Tuning a helical minibinder against a Streptomyces carrier domain

How does a binder cover exposed leucine and phenylalanine side chains while also accommodating the serine, aspartate and backbone groups around them? That is the chemical problem at this largely helical site on a carrier domain-containing protein from Streptomyces.

Target sequence: MTFVPELEAPPMTVAEMTEVWTSAFGTAHLGAHDDFFDCGGHSLTAARISQQIEVLTGVRLPALAVFDNPTPAGLTQVVNRTLQHTAGRS

Starting minibinder, 87 residues: SDDEEVSVLLAMAEELVEESGSEDAREAFDRVRDLFRDNLGDPEVNEEVLDGLLDILDVLDKDEGFKEDRKTVRRLKNFIRGRKRRR

Modelled complex:
Amino acid sequence: MTFVPELEAPPMTVAEMTEVWTSAFGTAHLGAHDDFFDCGGHSLTAARISQQIEVLTGVRLPALAVFDNPTPAGLTQVVNRTLQHTAGRS
Amino acid sequence: SDDEEVSVLLAMAEELVEESGSEDAREAFDRVRDLFRDNLGDPEVNEEVLDGLLDILDVLDKDEGFKEDRKTVRRLKNFIRGRKRRR
């Protein structure tokens, strides 16, 4: 048996992040560059996004990070930088 | 609910207060958080909590040592102000 447990979480894709946002907003669809504020996001929307990211990746991201990086594409970069930092440091 | 929204706004403001490193901002934030926790479900108190957060964010917006996060501070201030104008 050569199965080795994954030592690193795989990077989150922009498509996966966009699905997280779509679910949190409860809308028919969102694009990777749609702005949180233009889509009518409120504080609970940001909290749901943050919570789902933690479920999917293990990254504890404060809800404020959605305000700081207000698109799925931008937020994906933050999450993946955090994952890279955790996995790649000694 | 209105309490849940205010709770998340408090959490966002706390992150900015922590990033600022300002003891004065921390003390002001703690008073506002205690006001909220001691008075759950009171819409008049929730308005006072939001006013207190705006005051704290105003101070952070003017802090010379906090320039890197100024855009995020202003986004949160505008969001709180927009919510208060809902009436």
């Amino acid at each position: 048996m050569t199965f080795v447990p994954e030592l690193e979480a795989p990077p989150m894709t922009v498509a996966e992040m966009t699905e997280v946002w779509t679910s949190a907003f409860g809308t028919a669809h969102l694009g990777a560059h749609d702005d949180f504020f233009d889509c009518g996001g409120h504080s609970l929307t940001a909290a749901r996004i943050s919570q789902q990211i933690e479920v999917l990746t293990g990254v504890r991201l404060p809800a404020l990070a959605v305000f700081d990086n207000p698109t799925p594409a931008g937020l994906t970069q933050v999450v993946n930088r955090t994952l890279q930092h955790t996995a790649g440091r000694s | 609910s209105d309490d849940e929204e205010v709770s998340v706004l408090l959490a966002m403001a706390e992150e900015l207060v922590e990033e600022s490193g300002s003891e004065d901002a921390r003390e002001a934030f703690d008073r506002v958080r205690d006001l909220f926790r001691d008075n759950l479900g009171d819409p008049e108190v929730n308005e006072e909590v939001l006013d207190g957060l705006l005051d704290i964010l105003d101070v952070l917006d003017k802090d010379e040592g906090f320039k890197e996060d100024r855009k995020t501070v202003r986004r949160l201030k505008n969001f709180i102000r927009g919510r208060k104008r809902r009436r």

All structures here are computer models, and every effect on binding is predicted from them rather than measured. The binder meets the target with helices 1 and 4. Mutations are always in the binder, and each candidate is built on and compared with the current lead, initially the starting design.

What happens when E15Q changes a helix 1 glutamate lying against target P62 and L64, and L76V shortens a helix 4 leucine touching target F67? The pair is predicted to be strongly beneficial and becomes the current lead. Q15 hydrogen-bonds to the backbone of target A63 and L64, while V76 still touches F67. A neutral amide may suit this hydrophobic edge better than a carboxylate, though the two contributions cannot be separated.

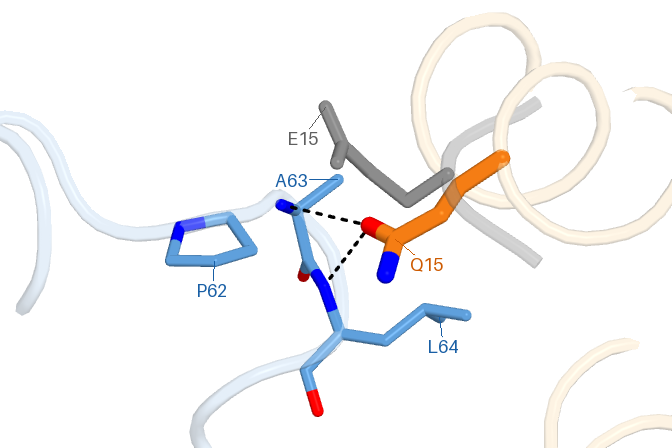
E15Q beside target P62, A63 and L64, with the old side chain gray, the new one orange and target residues blue. Dashes in these pictures mark polar contacts in a single prediction; some don't hold up in repeat predictions, and the text doesn't count them.

Does R83L matter, given that this helix 4 arginine has no consistent target contact? It is predicted to be strongly deleterious. L83 makes no lasting contact either, but binder Q15 loses its backbone hydrogen bonds, and binder D69 sits near the like-charged target D68. The effect seems indirect, and the local contacts do not explain it.

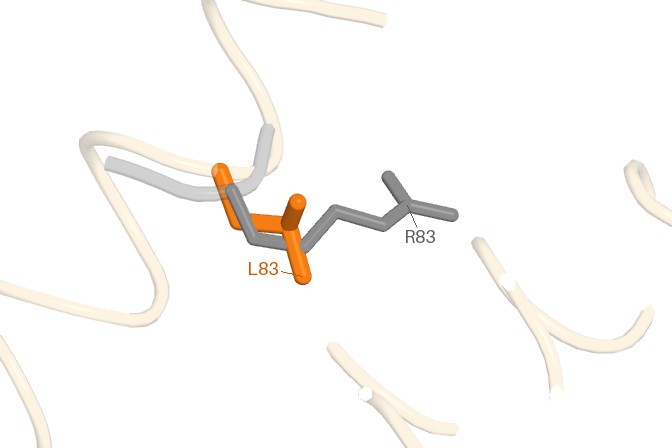
R83L, with the old binder overlaid on the new pose and no target residue near enough to draw.

What about E5M and L9N in helix 1, where E5 hydrogen-bonds to target S43 and touches L44, and L9 rests on S43? This candidate is predicted to be strongly deleterious, and its position on the target is uncertain. Methionine cannot match glutamate's hydrogen bonding, and asparagine offers less nonpolar surface than leucine, so either could be responsible.

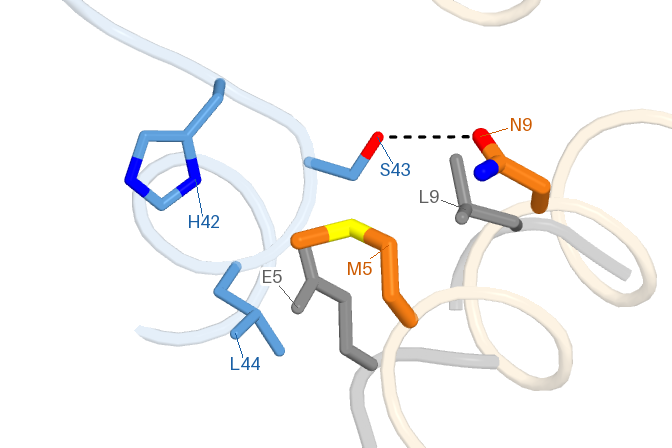
E5M and L9N near target H42, S43 and L44.

How does helix 4 respond to T72W and R75Y, when T72 touches target L64 and F67, and R75 lies against target F37 and F67? The combination is predicted to be highly deleterious. No dependable binding arrangement emerges, perhaps because two rigid rings crowd the helix away from the target.

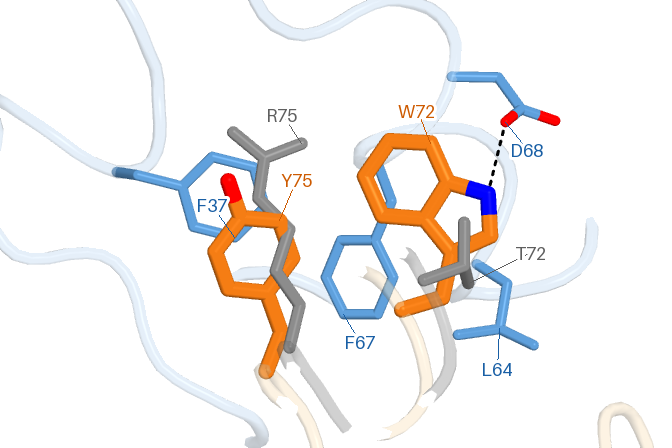
T72W and R75Y with target F37, L64, F67 and D68.

And R75W alone, replacing that same arginine beside target F37 and F67? It too is predicted to be strongly deleterious, leaving the binder without a reliable placement. Neighboring phenylalanines do not guarantee room for another ring, and an indole may be too broad for a space that a flexible arginine fits.

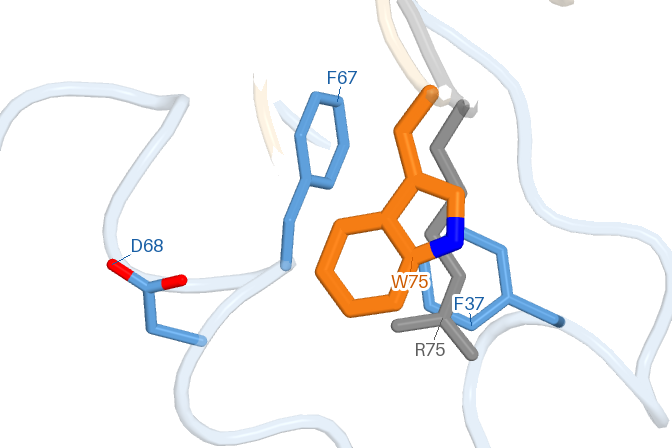
R75W with target F37, F67 and D68.

What follows from Q15V and R75V, replacing the glutamine bonded to the backbone of target A63 and L64 and the arginine against target F37 and F67? Together they are predicted to be strongly deleterious. V15 touches L64 without the hydrogen bonds, and V75 still meets both rings. Valine's short reach and modest helix propensity may contribute at either position.

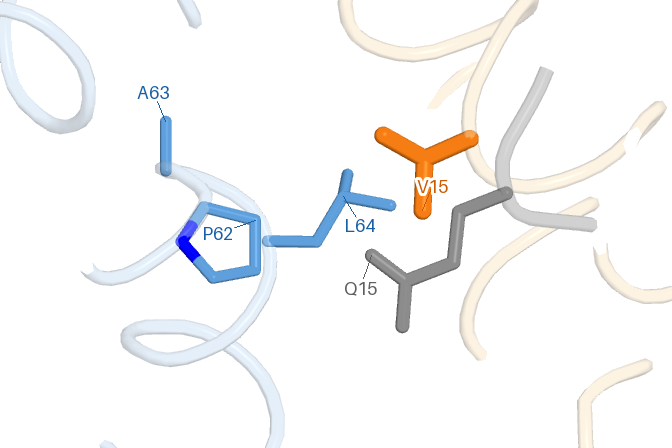
Q15V beside target P62, A63 and L64.

How do E4M and T72F fare, when E4 in helix 1 only grazes target Q51 and T72 sits against target L64 and F67? The candidate is predicted to be severely deleterious, with no trustworthy model of its contacts. As with T72W, a ring at 72 may be too large, although neither mutation is tested alone.

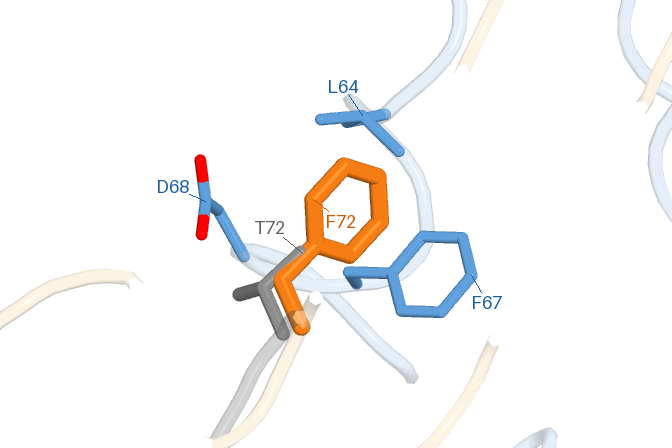
T72F overlaid on the earlier design's pose, with target L64, F67 and D68.

What if V76L restores leucine beside target F67, while F79A removes a helix 4 ring touching target F36, F37, G41, H42, S43 and F67? The pair is predicted to be neutral, so the current lead stays. Both new residues touch only F67, and binder Q15 loses its backbone bonds while T72 gains a hydrogen bond to target D68. The ring may contribute less than its broad contact suggests.

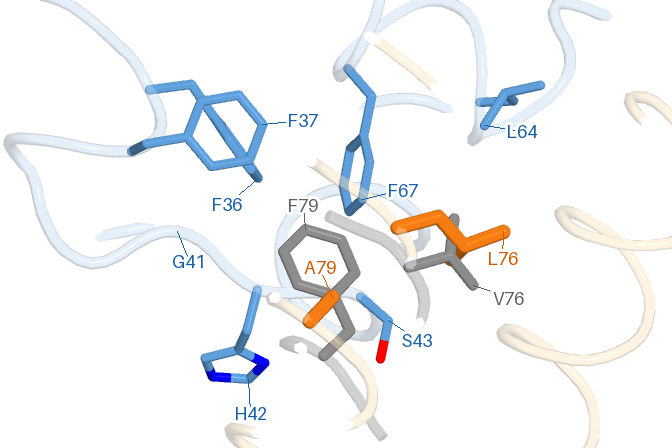
F79A and V76L among target F36, F37, G41, H42, S43, L64 and F67.

What comes of pairing R75I, beside target F37 and F67, with F79H, at the ring spanning those residues and the target's G41 to S43 stretch? This is predicted to be strongly deleterious, and the modelled complex is too uncertain to interpret. Branching at 75 or a poorly satisfied polar ring at 79 could be the cause.

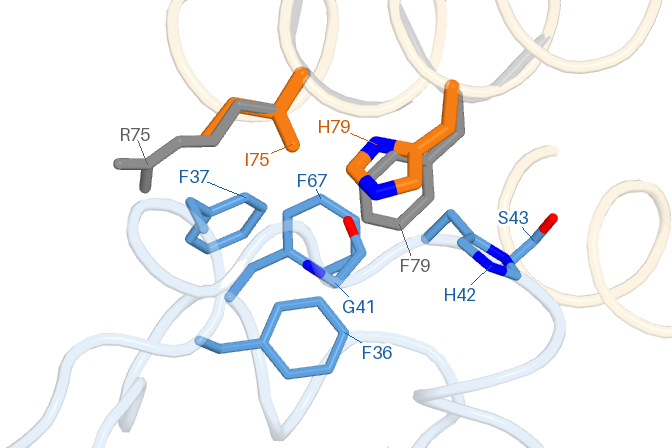
F79H and R75I overlaid on the earlier design's pose, with target F36, F37, G41, H42, S43 and F67.

Can helix 1 take E5Q, at the contact with target S43 and L44, along with M12E, where methionine covers target A63, L64 and F67? The mutations are predicted to be highly deleterious, and no clear binding mode remains. Burying a carboxylate against that hydrophobic patch is a plausible cost, though E5Q may share the blame.

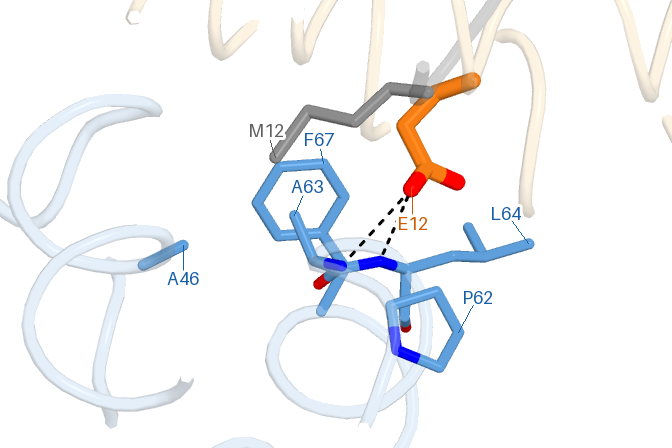
M12E facing target A46, P62, A63, L64 and F67.

What do G65K in a loop and D69R in helix 4 do, when neither original residue keeps contact with the target? They are predicted to be strongly beneficial, and both enter the current lead. R69 forms a salt bridge with target D68, while K65 has no regular partner. Placing a positive charge where a negative one faced the aspartate is the likeliest explanation, but G65K may also contribute.

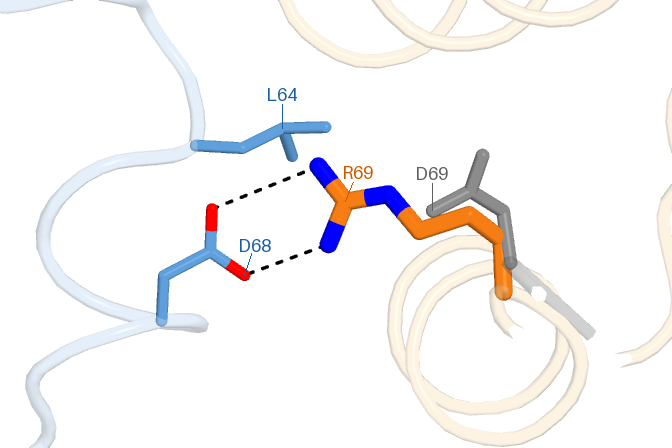
D69R with target L64 and D68.

What happens when F79S alone replaces the ring now touching target F37, G41, H42, S43 and F67? It is predicted to be beneficial and is carried forward. S79 hydrogen-bonds to the S43 backbone and still touches F67. Binder T72 gains a hydrogen bond to target D68 and binder R75 one to the F67 backbone, while Q15 loses its backbone bonds. A smaller residue may let helix 4 settle more favorably.

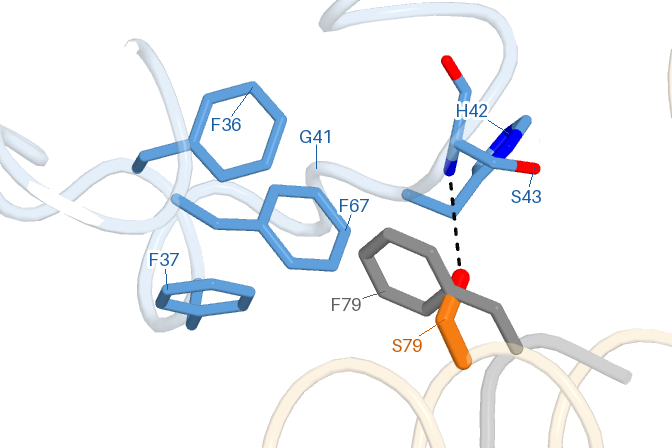
F79S among target F36, F37, G41, H42, S43 and F67.

How about S79H, replacing that backbone-bonded serine, with R86M, replacing a helix 4 arginine that now rests on target H42? The candidate is predicted to be strongly deleterious. H79 touches target H42 and F67 but lacks the bond to S43, and M86 has no stable contact. Renewed bulk at 79, the lost contact at 86, or both may account for it.

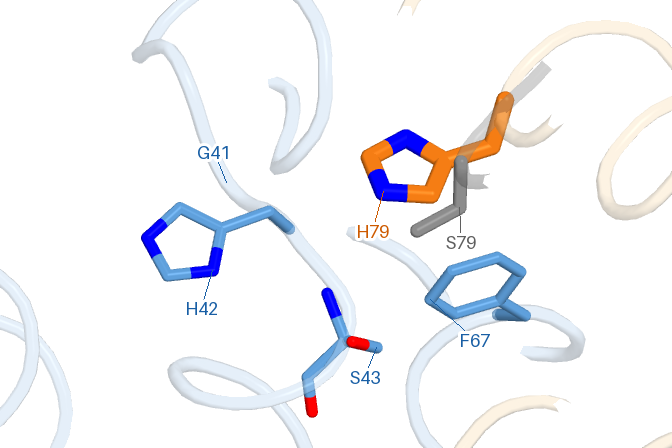
S79H beside target G41, H42, S43 and F67.

What is the effect of E4N and E5K, when both glutamates touch target L44 and E5 also hydrogen-bonds to target S43? It is predicted to be severely deleterious, with the binder's placement unresolved. Removing two negative charges and adding a positive one may be unfavorable near the start of a target helix, where backbone amides tend to attract acids.

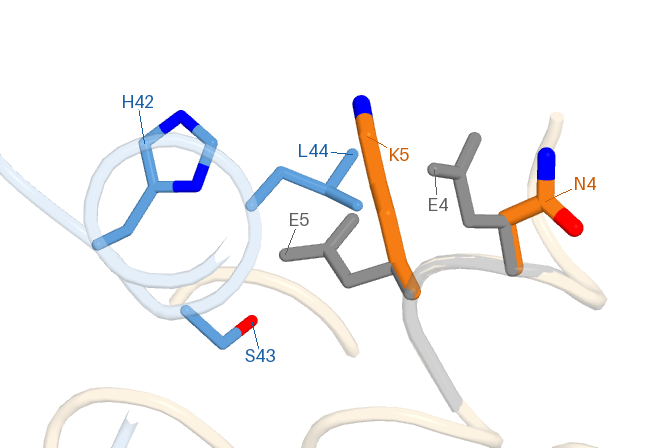
E5K and E4N overlaid on the earlier design's pose, with target H42, S43 and L44.

What if V76F enlarges the valine against target F67, while R86K replaces the arginine on target H42? This pair is predicted to be strongly deleterious. F76 still touches F67, but binder R75 stops packing against that ring, and K86 does not hold the H42 contact. Crowding at 76 is possible, as is lysine being a poor substitute for arginine's flat guanidinium group.

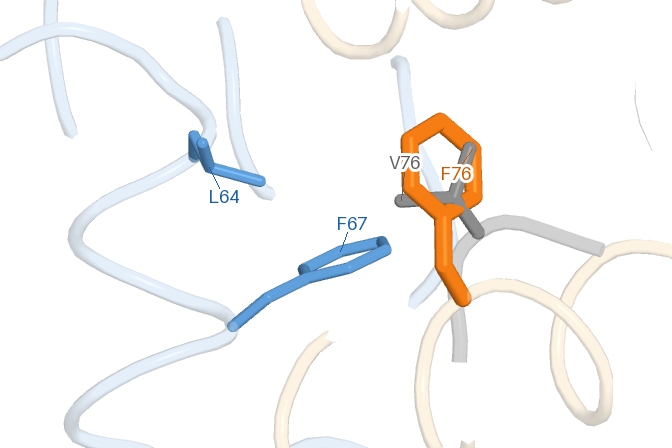
V76F beside target L64 and F67.

How do R75D and S79T behave, given that R75 touches target F37 and F67 and bonds to the latter's backbone, while S79 bonds to the backbone of target S43? They are predicted to be neutral and are not kept. Both hydrogen bonds disappear, but D75 touches both rings and T79 meets target H42, S43 and F67. Positive charge at 75 therefore seems dispensable in this setting.

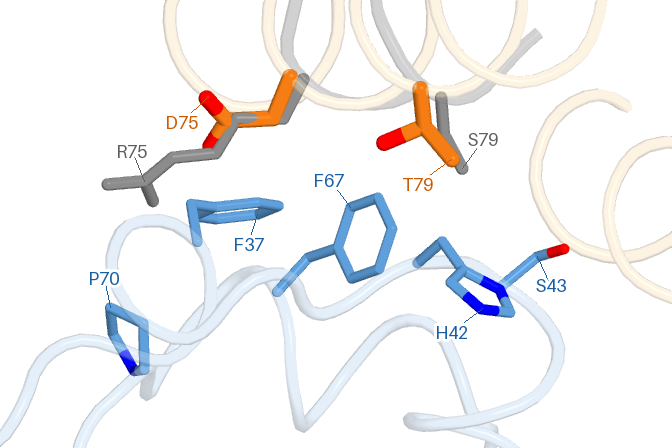
S79T and R75D with target F37, H42, S43, F67 and P70.

What does S79A do by removing the hydroxyl from the serine that bonds to target S43 and touches F67? It is predicted to be neutral, leaving the current lead in place. A79 keeps only the F67 contact, which suggests that the gain from F79S owes more to small size than to the hydrogen bond.

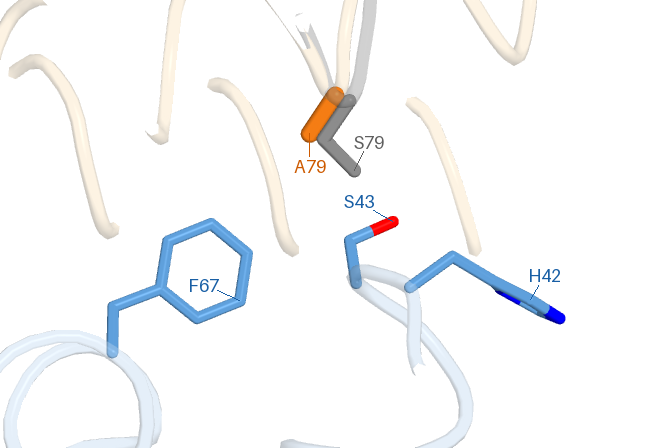
S79A beside target H42, S43 and F67.

The best design overall carries E15Q, G65K, D69R, L76V and F79S. It ranks far above the start in predicted binding, and its interface is modelled with confidence.

Final sequence: SDDEEVSVLLAMAEQLVEESGSEDAREAFDRVRDLFRDNLGDPEVNEEVLDGLLDILDVLDKDEKFKERRKTVRRVKNSIRGRKRRR

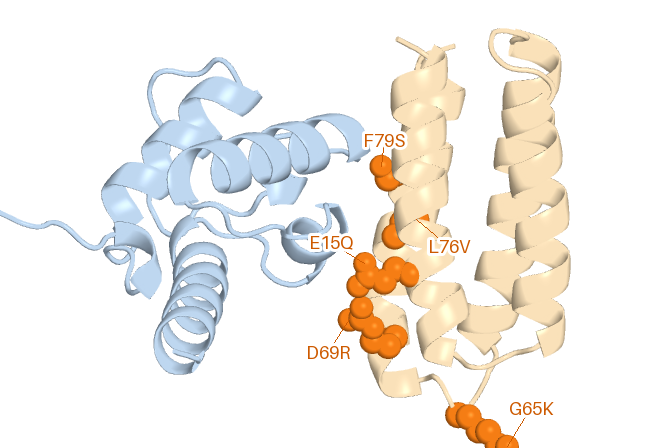
The final complex, with the target pale blue, the binder pale orange and side chains that differ from the start as orange spheres.

So what does this target want from a binder? The predictions favor nonpolar cover for target A63, L64 and F67, shared among binder M12, L16 and V76, with neutral Q15 at the edge. Binder V8 and L9 lie over target S43, and the acidic E4 and E5 meet target L44. On helix 4, the favored arrangement has a positive residue at 69 opposite target D68, a compact threonine at 72 and a small serine or alanine at 79. It also keeps arginine at 75, 83 and 86, although aspartate at 75 is tolerated alongside T79.

The predictions disfavor tryptophan at 75 and leucine at 83. On the less direct evidence of paired mutations, they also argue against aromatic rings at 72 or 76, valine or isoleucine at 75, histidine at 79, a carboxylate at 12 and replacing the glutamate at 5.